The target is acetylglutamate kinase.

Target sequence: MRFHHPPSIEDLQDMAEAAFSAIPQELREAVRGTAILVEELPDDDTLEALEIEHPWELTGLYRGTPLTEKSVLDTPSGPDTIFLYREPILVEWIETGEDLFRLVRNVLIHEIGHHFGFSDDEIARLEGEG

Starting nanobody, numbered sequentially along the chain: QVQLQESGGGLVQPGGSLRLSCAASGFTDDNRGMYWVRQAPEKGLEWVSTISYDSSIAYYKDSVKGRFTVSRDNAKNTLYLQMNSLKPEDAAQYYCARGHGSYHGKYYRGQGTQVTVSS

The predicted pose of the binder on its target:
Amino acid sequence: MRFHHPPSIEDLQDMAEAAFSAIPQELREAVRGTAILVEELPDDDTLEALEIEHPWELTGLYRGTPLTEKSVLDTPSGPDTIFLYREPILVEWIETGEDLFRLVRNVLIHEIGHHFGFSDDEIARLEGEG
Amino acid sequence: QVQLQESGGGLVQPGGSLRLSCAASGFTDDNRGMYWVRQAPEKGLEWVSTISYDSSIAYYKDSVKGRFTVSRDNAKNTLYLQMNSLKPEDAAQYYCARGHGSYHGKYYRGQGTQVTVSS
Repeated sequence: MRFHHPPSIEDLQDMAEAAFSAIPQELREAVRGTAILVEELPDDDTLEALEIEHPWELTGLYRGTPLTEKSVLDTPSGPDTIFLYREPILVEWIETGEDLFRLVRNVLIHEIGHHFGFSDDEIARLEGEG
Repeated sequence: QVQLQESGGGLVQPGGSLRLSCAASGFTDDNRGMYWVRQAPEKGLEWVSTISYDSSIAYYKDSVKGRFTVSRDNAKNTLYLQMNSLKPEDAAQYYCARGHGSYHGKYYRGQGTQVTVSS
């Protein structure tokens, strides 16, 4: 796909929602009511908390309570949110030459998989299934 | 062994120009793009520009677009950054960088080269 200008936040938001429908069903079923939000960059608090030295490396982040920690004291909160970060995604897209839709799909698989405790090998396999 | 070596930094006046070079060696040929990042004193690292392996796509941070040009010469394994119309806010240590291995693998960068812009 050729762009005459870089994809906007809104372009990536639309792409991310379409890509969510294309991730493996076991991951889709693991997340219910999860929101997807595209932002330009991770904020400083996020980078500090995750000890990220290179901000462009953080293409996405799943933010929510792990299922094993949702307890009998459940306090309703907003939906779990998957953040996608535009600048890191575009840098990686150009660096790797990957199809952008597949890159966005694989970021989603990666973030959801890690949140639910999938191993790196399992995540890599799921990224290859598509 | 993978190595990246930046050069070409120096002291310039506002409005001046510099051309940075990055010599790359030791990479397995996985046809990756390369990028420039920078770090001003006591600030975080900031992405500046990326160029694809075949130079068909180049992308720039808005603050440098139109003033900086990234290019590469794959026969020489060298990445370049032509910096024109330099501003005091461009003063930083500049690093070239490249991904390694898998999709979310390690990134390599060199030791950097200092760009100083003073009136």

The structures and binding effects described here, however plausible, are computed rather than measured.

## Mutant 1: Gly99Leu

Gly99Leu, in the binder's CDR3, is predicted to diminish binding relative to the starting design. Gly99 forms a backbone hydrogen bond to target Glu95, whereas the leucine mutant cannot be placed reliably on the target. A bulky side chain may be hard to accommodate where the backbone approaches so closely. The edit is dropped.

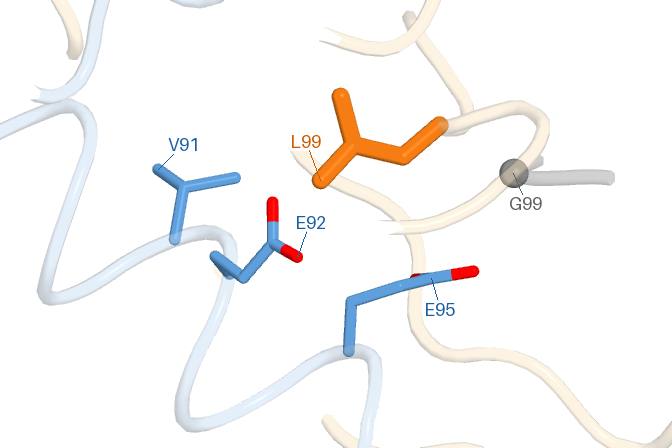
Gly99Leu beside target Val91, Glu92 and Glu95, with the old side chain in gray, the new one in orange and target residues in blue. These views use one predicted model apiece and draw its polar contacts as dashes; a bond that most other predictions lack is treated as absent in the text.

## Mutant 2: Ser52Leu and Tyr107Arg

The combination of Ser52Leu in CDR2 and Tyr107Arg in CDR3 underperforms the starting design in silico. Binder Ser52 only grazes target Ile94, while binder Tyr107 rests against target Glu57. Arginine might seem a good partner for that glutamate, but the mutant has no dependable modelled complex, and neither edit can be blamed alone. Both are discarded.

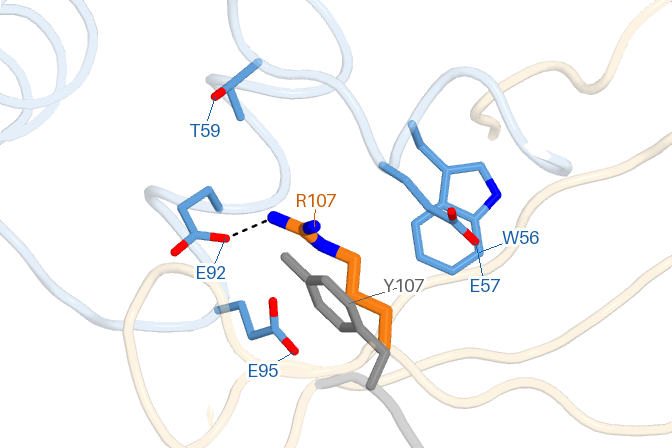
Tyr107Arg with target Trp56, Glu57, Thr59, Glu92 and Glu95.

## Mutant 3: Gly33Arg and Tyr35Asn

Two CDR1 edits, Gly33Arg and Tyr35Asn, are together disfavored by the calculation. Binder Gly33 hydrogen-bonds to target Glu95, backbone to backbone. Binder Tyr35 lies against target Trp56, Val91 and Glu95 and also hydrogen-bonds to the tryptophan. The mutant's placement is uncertain, so crowding by arginine and loss of the aromatic ring are only possible explanations. The starting design stands.

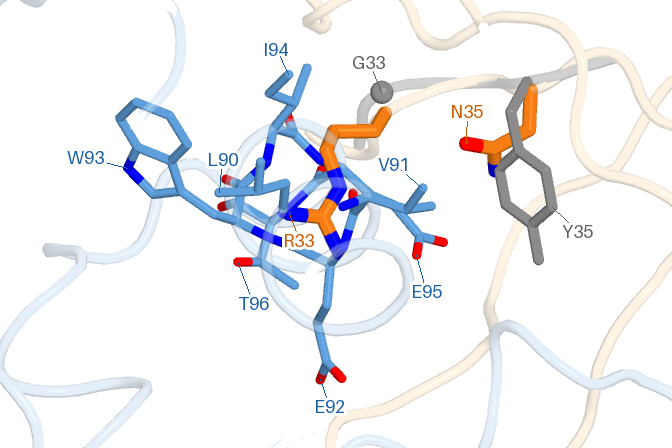
Gly33Arg and Tyr35Asn laid onto the earlier design's pose, beside target residues Leu90 to Thr96.

## Mutant 4: Tyr103Lys

Tyr103Lys, in CDR3, is predicted to boost binding. The binder's tyrosine touches target Leu103 and Asn106, but the lysine makes no persistent contact. Elsewhere, binder Trp47 gains packing against target Trp56. Releasing the loop may let the binder settle differently, and a positive charge may suit this acidic target, though both reasons are inferences. This mutant becomes the best design so far.

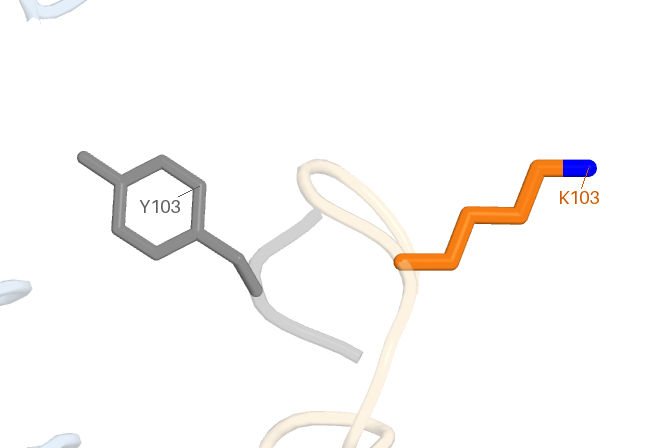
Tyr103Lys with the old binder laid onto the new pose and no target residue close enough to draw.

## Mutant 5: Asp29Ser and Ser102Leu

With Asp29Ser in CDR1 and Ser102Leu in CDR3, the nanobody is far less likely to bind, by the model, than the best design so far. Neither original residue touches the target consistently, yet the mutant yields no trustworthy binding arrangement. The contacts do not explain this result, and neither edit is kept.

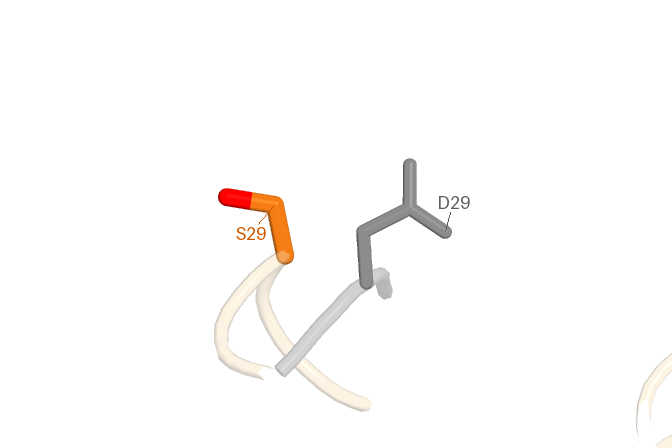
Asp29Ser, with no target residue near enough to be shown.

## Mutant 6: Gly99Leu

Gly99Leu, now on the design carrying Lys103, is predicted to be severely damaging. The glycine backbone still bonds to target Glu95 in that design, and with leucine the binder's position again becomes uncertain. The edit farther along CDR3 does not appear to have made room at position 99, so glycine stays.

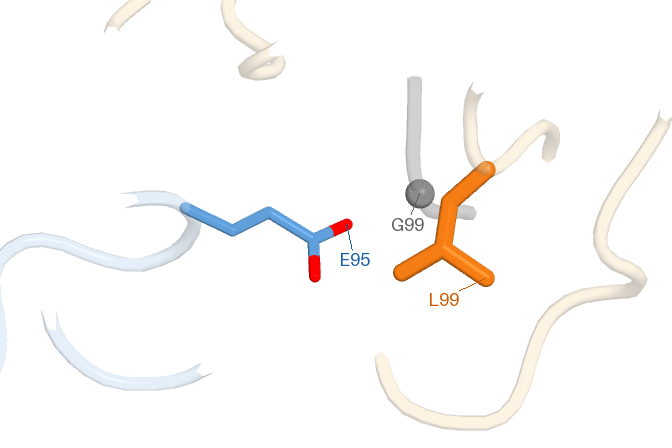
Gly99Leu next to target Glu95.

## Mutant 7: Gly33Tyr

The CDR1 edit Gly33Tyr is strongly disfavored by the calculation. The main chain of binder Gly33 bonds to that of target Glu95, and no reliable complex emerges with tyrosine. As with arginine earlier, a large side chain may obstruct this close approach, and here the edit is tested alone. It is not retained.

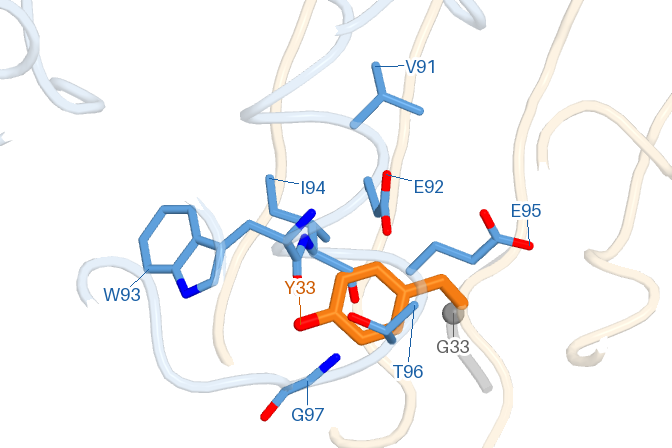
Gly33Tyr laid onto the earlier design's pose, alongside target residues Val91 to Gly97.

## Mutant 8: Gly99Phe and Gly105Tyr

The CDR3 pair Gly99Phe and Gly105Tyr underperforms the best design so far by a wide margin in silico. Binder Gly99 supplies its backbone bond to target Glu95, while binder Gly105 only brushes target Glu57. The model cannot settle where the mutant sits. Replacing two flexible glycines with aromatic residues could reshape or crowd the loop, but their effects cannot be separated. Both edits are dropped.

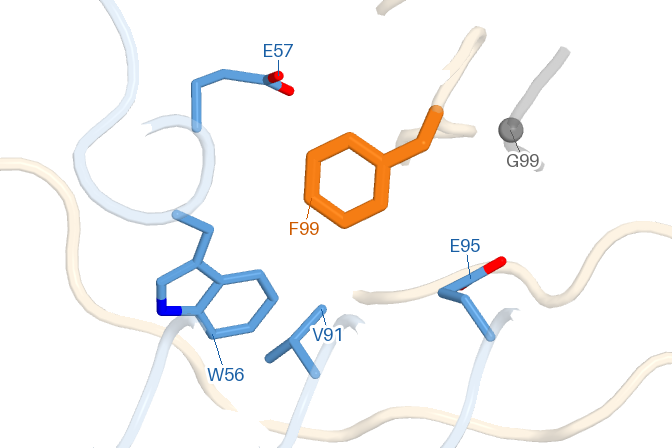
Gly99Phe among target Trp56, Glu57, Val91 and Glu95.

## Mutant 9: Tyr35Lys

Tyr35Lys, in CDR1, is predicted to be advantageous. In the best design so far, binder Tyr35 packs only against target Trp56. Lysine preserves that contact and adds a salt bridge to target Glu95. Its hydrocarbon stem can lie along an aromatic ring while its charged tip reaches a carboxylate, which probably suits this mixed surface. The edit is carried forward with Tyr103Lys.

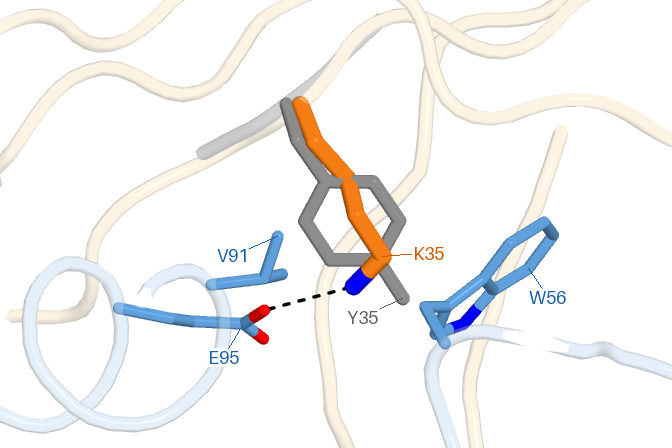
Tyr35Lys with target Trp56, Val91 and Glu95.

## Mutant 10: Tyr107Thr

Tyr107Thr, in CDR3, makes the nanobody more likely to bind, by the model. Binder Tyr107 at this stage rests on target His54 and Trp56. Threonine keeps both contacts and adds hydrogen bonds to target Trp56 and Glu57, along with a backbone hydrogen bond to Glu57. Binder Arg109 also gains a salt bridge to target Glu53. The shorter side chain plausibly brings both its hydroxyl and the backbone within reach of polar partners. The edit joins the two lysines in the best design so far.

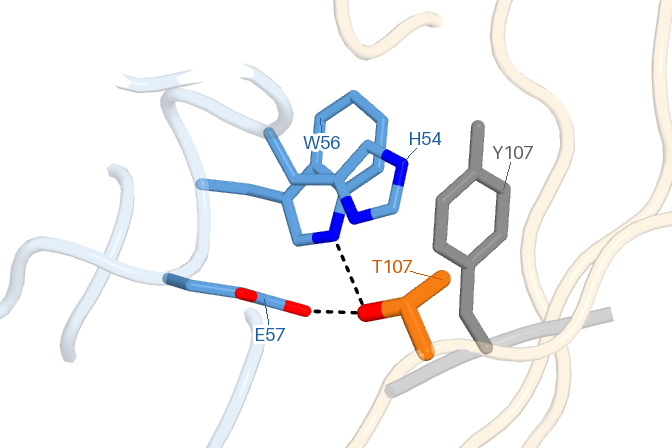
Tyr107Thr beside target His54, Trp56 and Glu57.

## Mutant 11: Gly99Leu

Gly99Leu, with Lys35 and Thr107 now also present, is predicted to diminish binding. Leucine retains the backbone hydrogen bond to target Glu95 and packs against that residue. However, binder Arg32 loses its packing and salt bridge with Glu95, and binder Lys35 loses its contact with target Val91. The added bulk seems to gain a local contact at the expense of CDR1. The edit is again discarded.

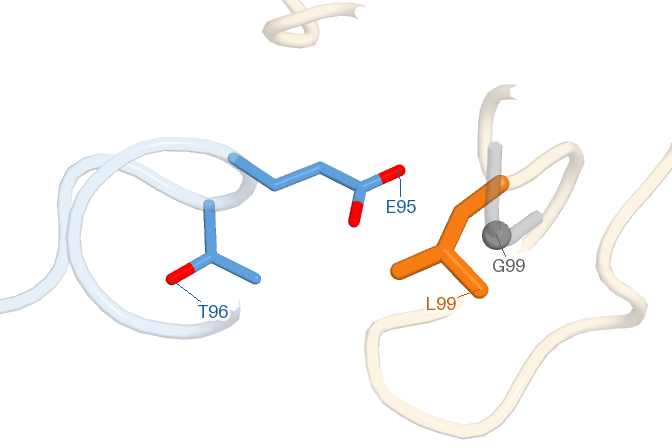
Gly99Leu near target Glu95 and Thr96.

## Mutant 12: Ala58Lys

Ala58Lys, in CDR2, is predicted to be tolerated, leaving binding about the same. Neither alanine nor lysine makes a lasting contact with the target, which suggests that extra positive charge does not help at every position. The best design so far keeps Ala58.

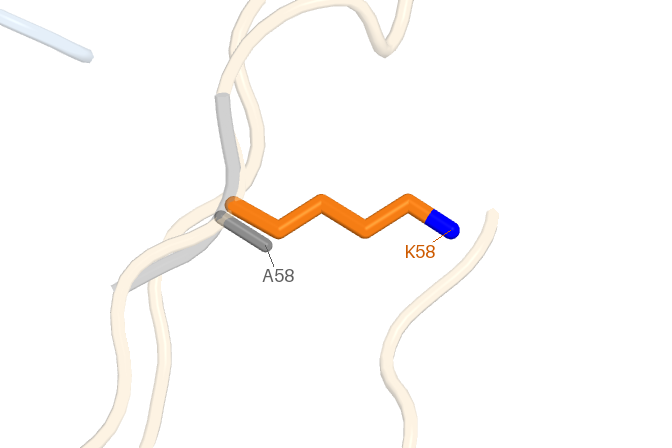
Ala58Lys, with no target residue within drawing range.

## Mutant 13: Ile51Leu and His100Leu

The mutant combining Ile51Leu in CDR2 with His100Leu in CDR3 outperforms the best design so far in silico. Binder position 51 has only marginal contact with target Ile94 before and after, and position 100 has no stable contact in either form. Elsewhere, binder Arg32 gains a salt bridge to target Glu92, while binder Tyr59 loses its hydrogen bond to target Arg86. The benefit may come indirectly from loop positioning and cannot be assigned to either edit. Both are carried forward.

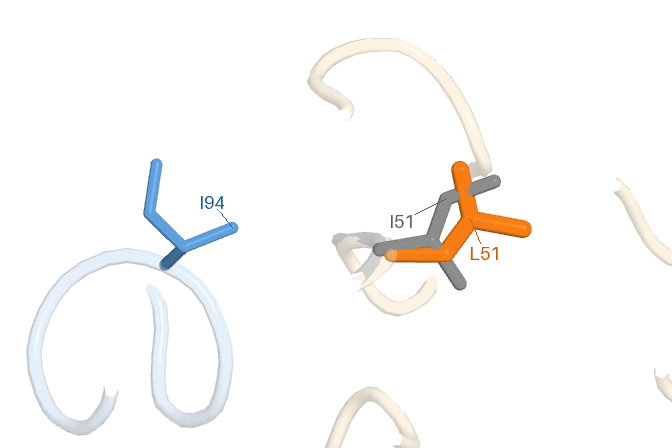
Ile51Leu near target Ile94.

## Mutant 14: Lys35Tyr

Lys35Tyr, which restores the original CDR1 residue, is predicted to diminish binding sharply. Binder Lys35 lies against target Trp56 and Val91 and forms a salt bridge with Glu95. Tyrosine packs against Trp56 and Glu95 and hydrogen-bonds to Trp56, but cannot supply the charge pair.

Binder Trp47 gains contact with target Trp56, while binder Thr107 loses its packing and hydrogen bond there, and binder Arg32 loses its salt bridge to target Glu92. Lysine thus appears to support neighboring contacts as well as its own, and it is retained.

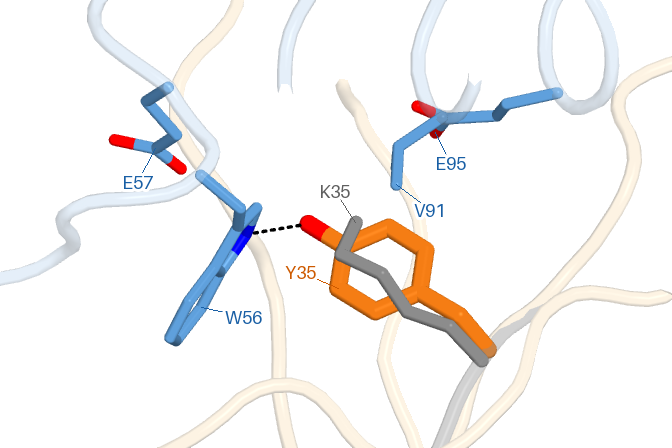
Lys35Tyr among target Trp56, Glu57, Val91 and Glu95.

## Mutant 15: Leu51Ile and Gly99Ala

The CDR2 reversion Leu51Ile, paired with Gly99Ala in CDR3, is disfavored by the calculation. Binder position 51 still just grazes target Ile94, and alanine keeps the backbone bond to target Glu95. Binder Trp47 gains packing against target Trp56, and binder Tyr59 recovers its hydrogen bond to target Arg86.

Against these gains, binder Arg32 loses its salt bridge to target Glu92, binder Thr50 its contact with target Glu95, and binder Arg109 its hydrogen bond to target His54. The result fits a preference for glycine at position 99, although the reversion may also contribute. Neither edit is kept.

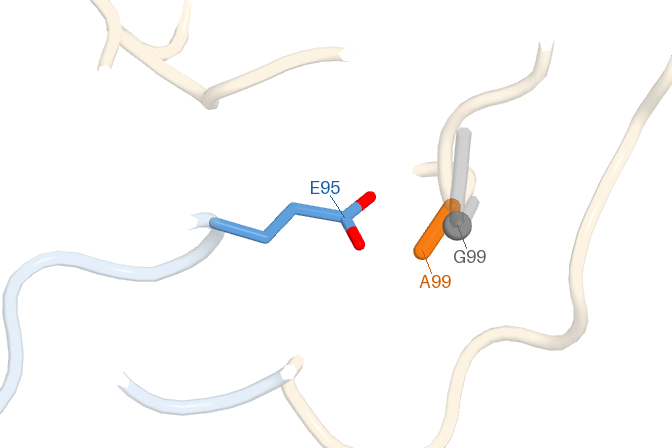
Gly99Ala beside target Glu95.

## Best design overall

Mutant 13 is the best design overall and is far more likely to bind, by the model, than the starting nanobody. It carries Tyr35Lys, Ile51Leu, His100Leu, Tyr103Lys and Tyr107Thr, and its interface is predicted with confidence.

Final sequence: QVQLQESGGGLVQPGGSLRLSCAASGFTDDNRGMKWVRQAPEKGLEWVSTLSYDSSIAYYKDSVKGRFTVSRDNAKNTLYLQMNSLKPEDAAQYYCARGLGSKHGKTYRGQGTQVTVSS

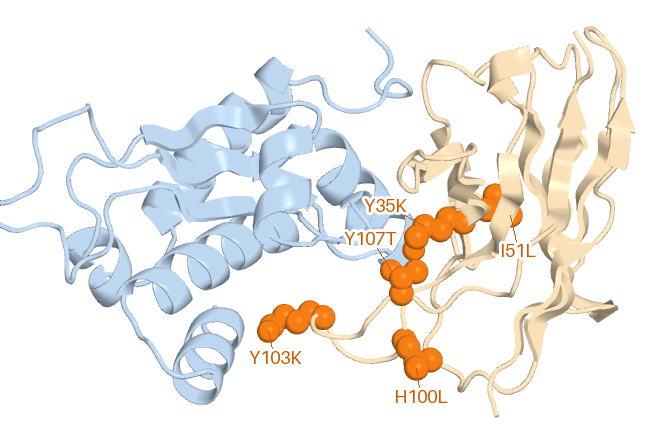
The whole final complex, with the target in pale blue, the binder in pale orange and side chains that differ from the start as orange spheres.

## What the predictions favor

The predictions favor a binder that surrounds target Glu95 and Trp56 and places positive side chains within reach of specific glutamates. Binder Arg32 pairs with target Glu92 and Glu95, Lys35 with Glu95, Lys61 with Glu87, and Arg109 with Glu53. Lysine at binder position 35 is especially well supported, since it is favored over tyrosine in both directions of exchange. At position 107, the small hydroxyl-bearing threonine is favored over tyrosine for engaging target His54, Trp56 and Glu57.

Packing completes the modelled interface. Binder Val37 and Leu45 meet target Trp56, binder Trp47 covers target Glu87 and Val91, and binder Thr50, Ile57 and Tyr59 gather around target Ile94. These largely nonpolar contacts appear suitable, but no edit tests them. Outside the direct contacts, the predictions favor lysine at binder position 103 and, as a pair, leucines at 51 and 100.

The main thing to avoid is bulk at binder positions 33 and 99, where the backbone bonds to target Glu95. Every mutant replacing either glycine, alone or with another edit, is predicted to bind less well.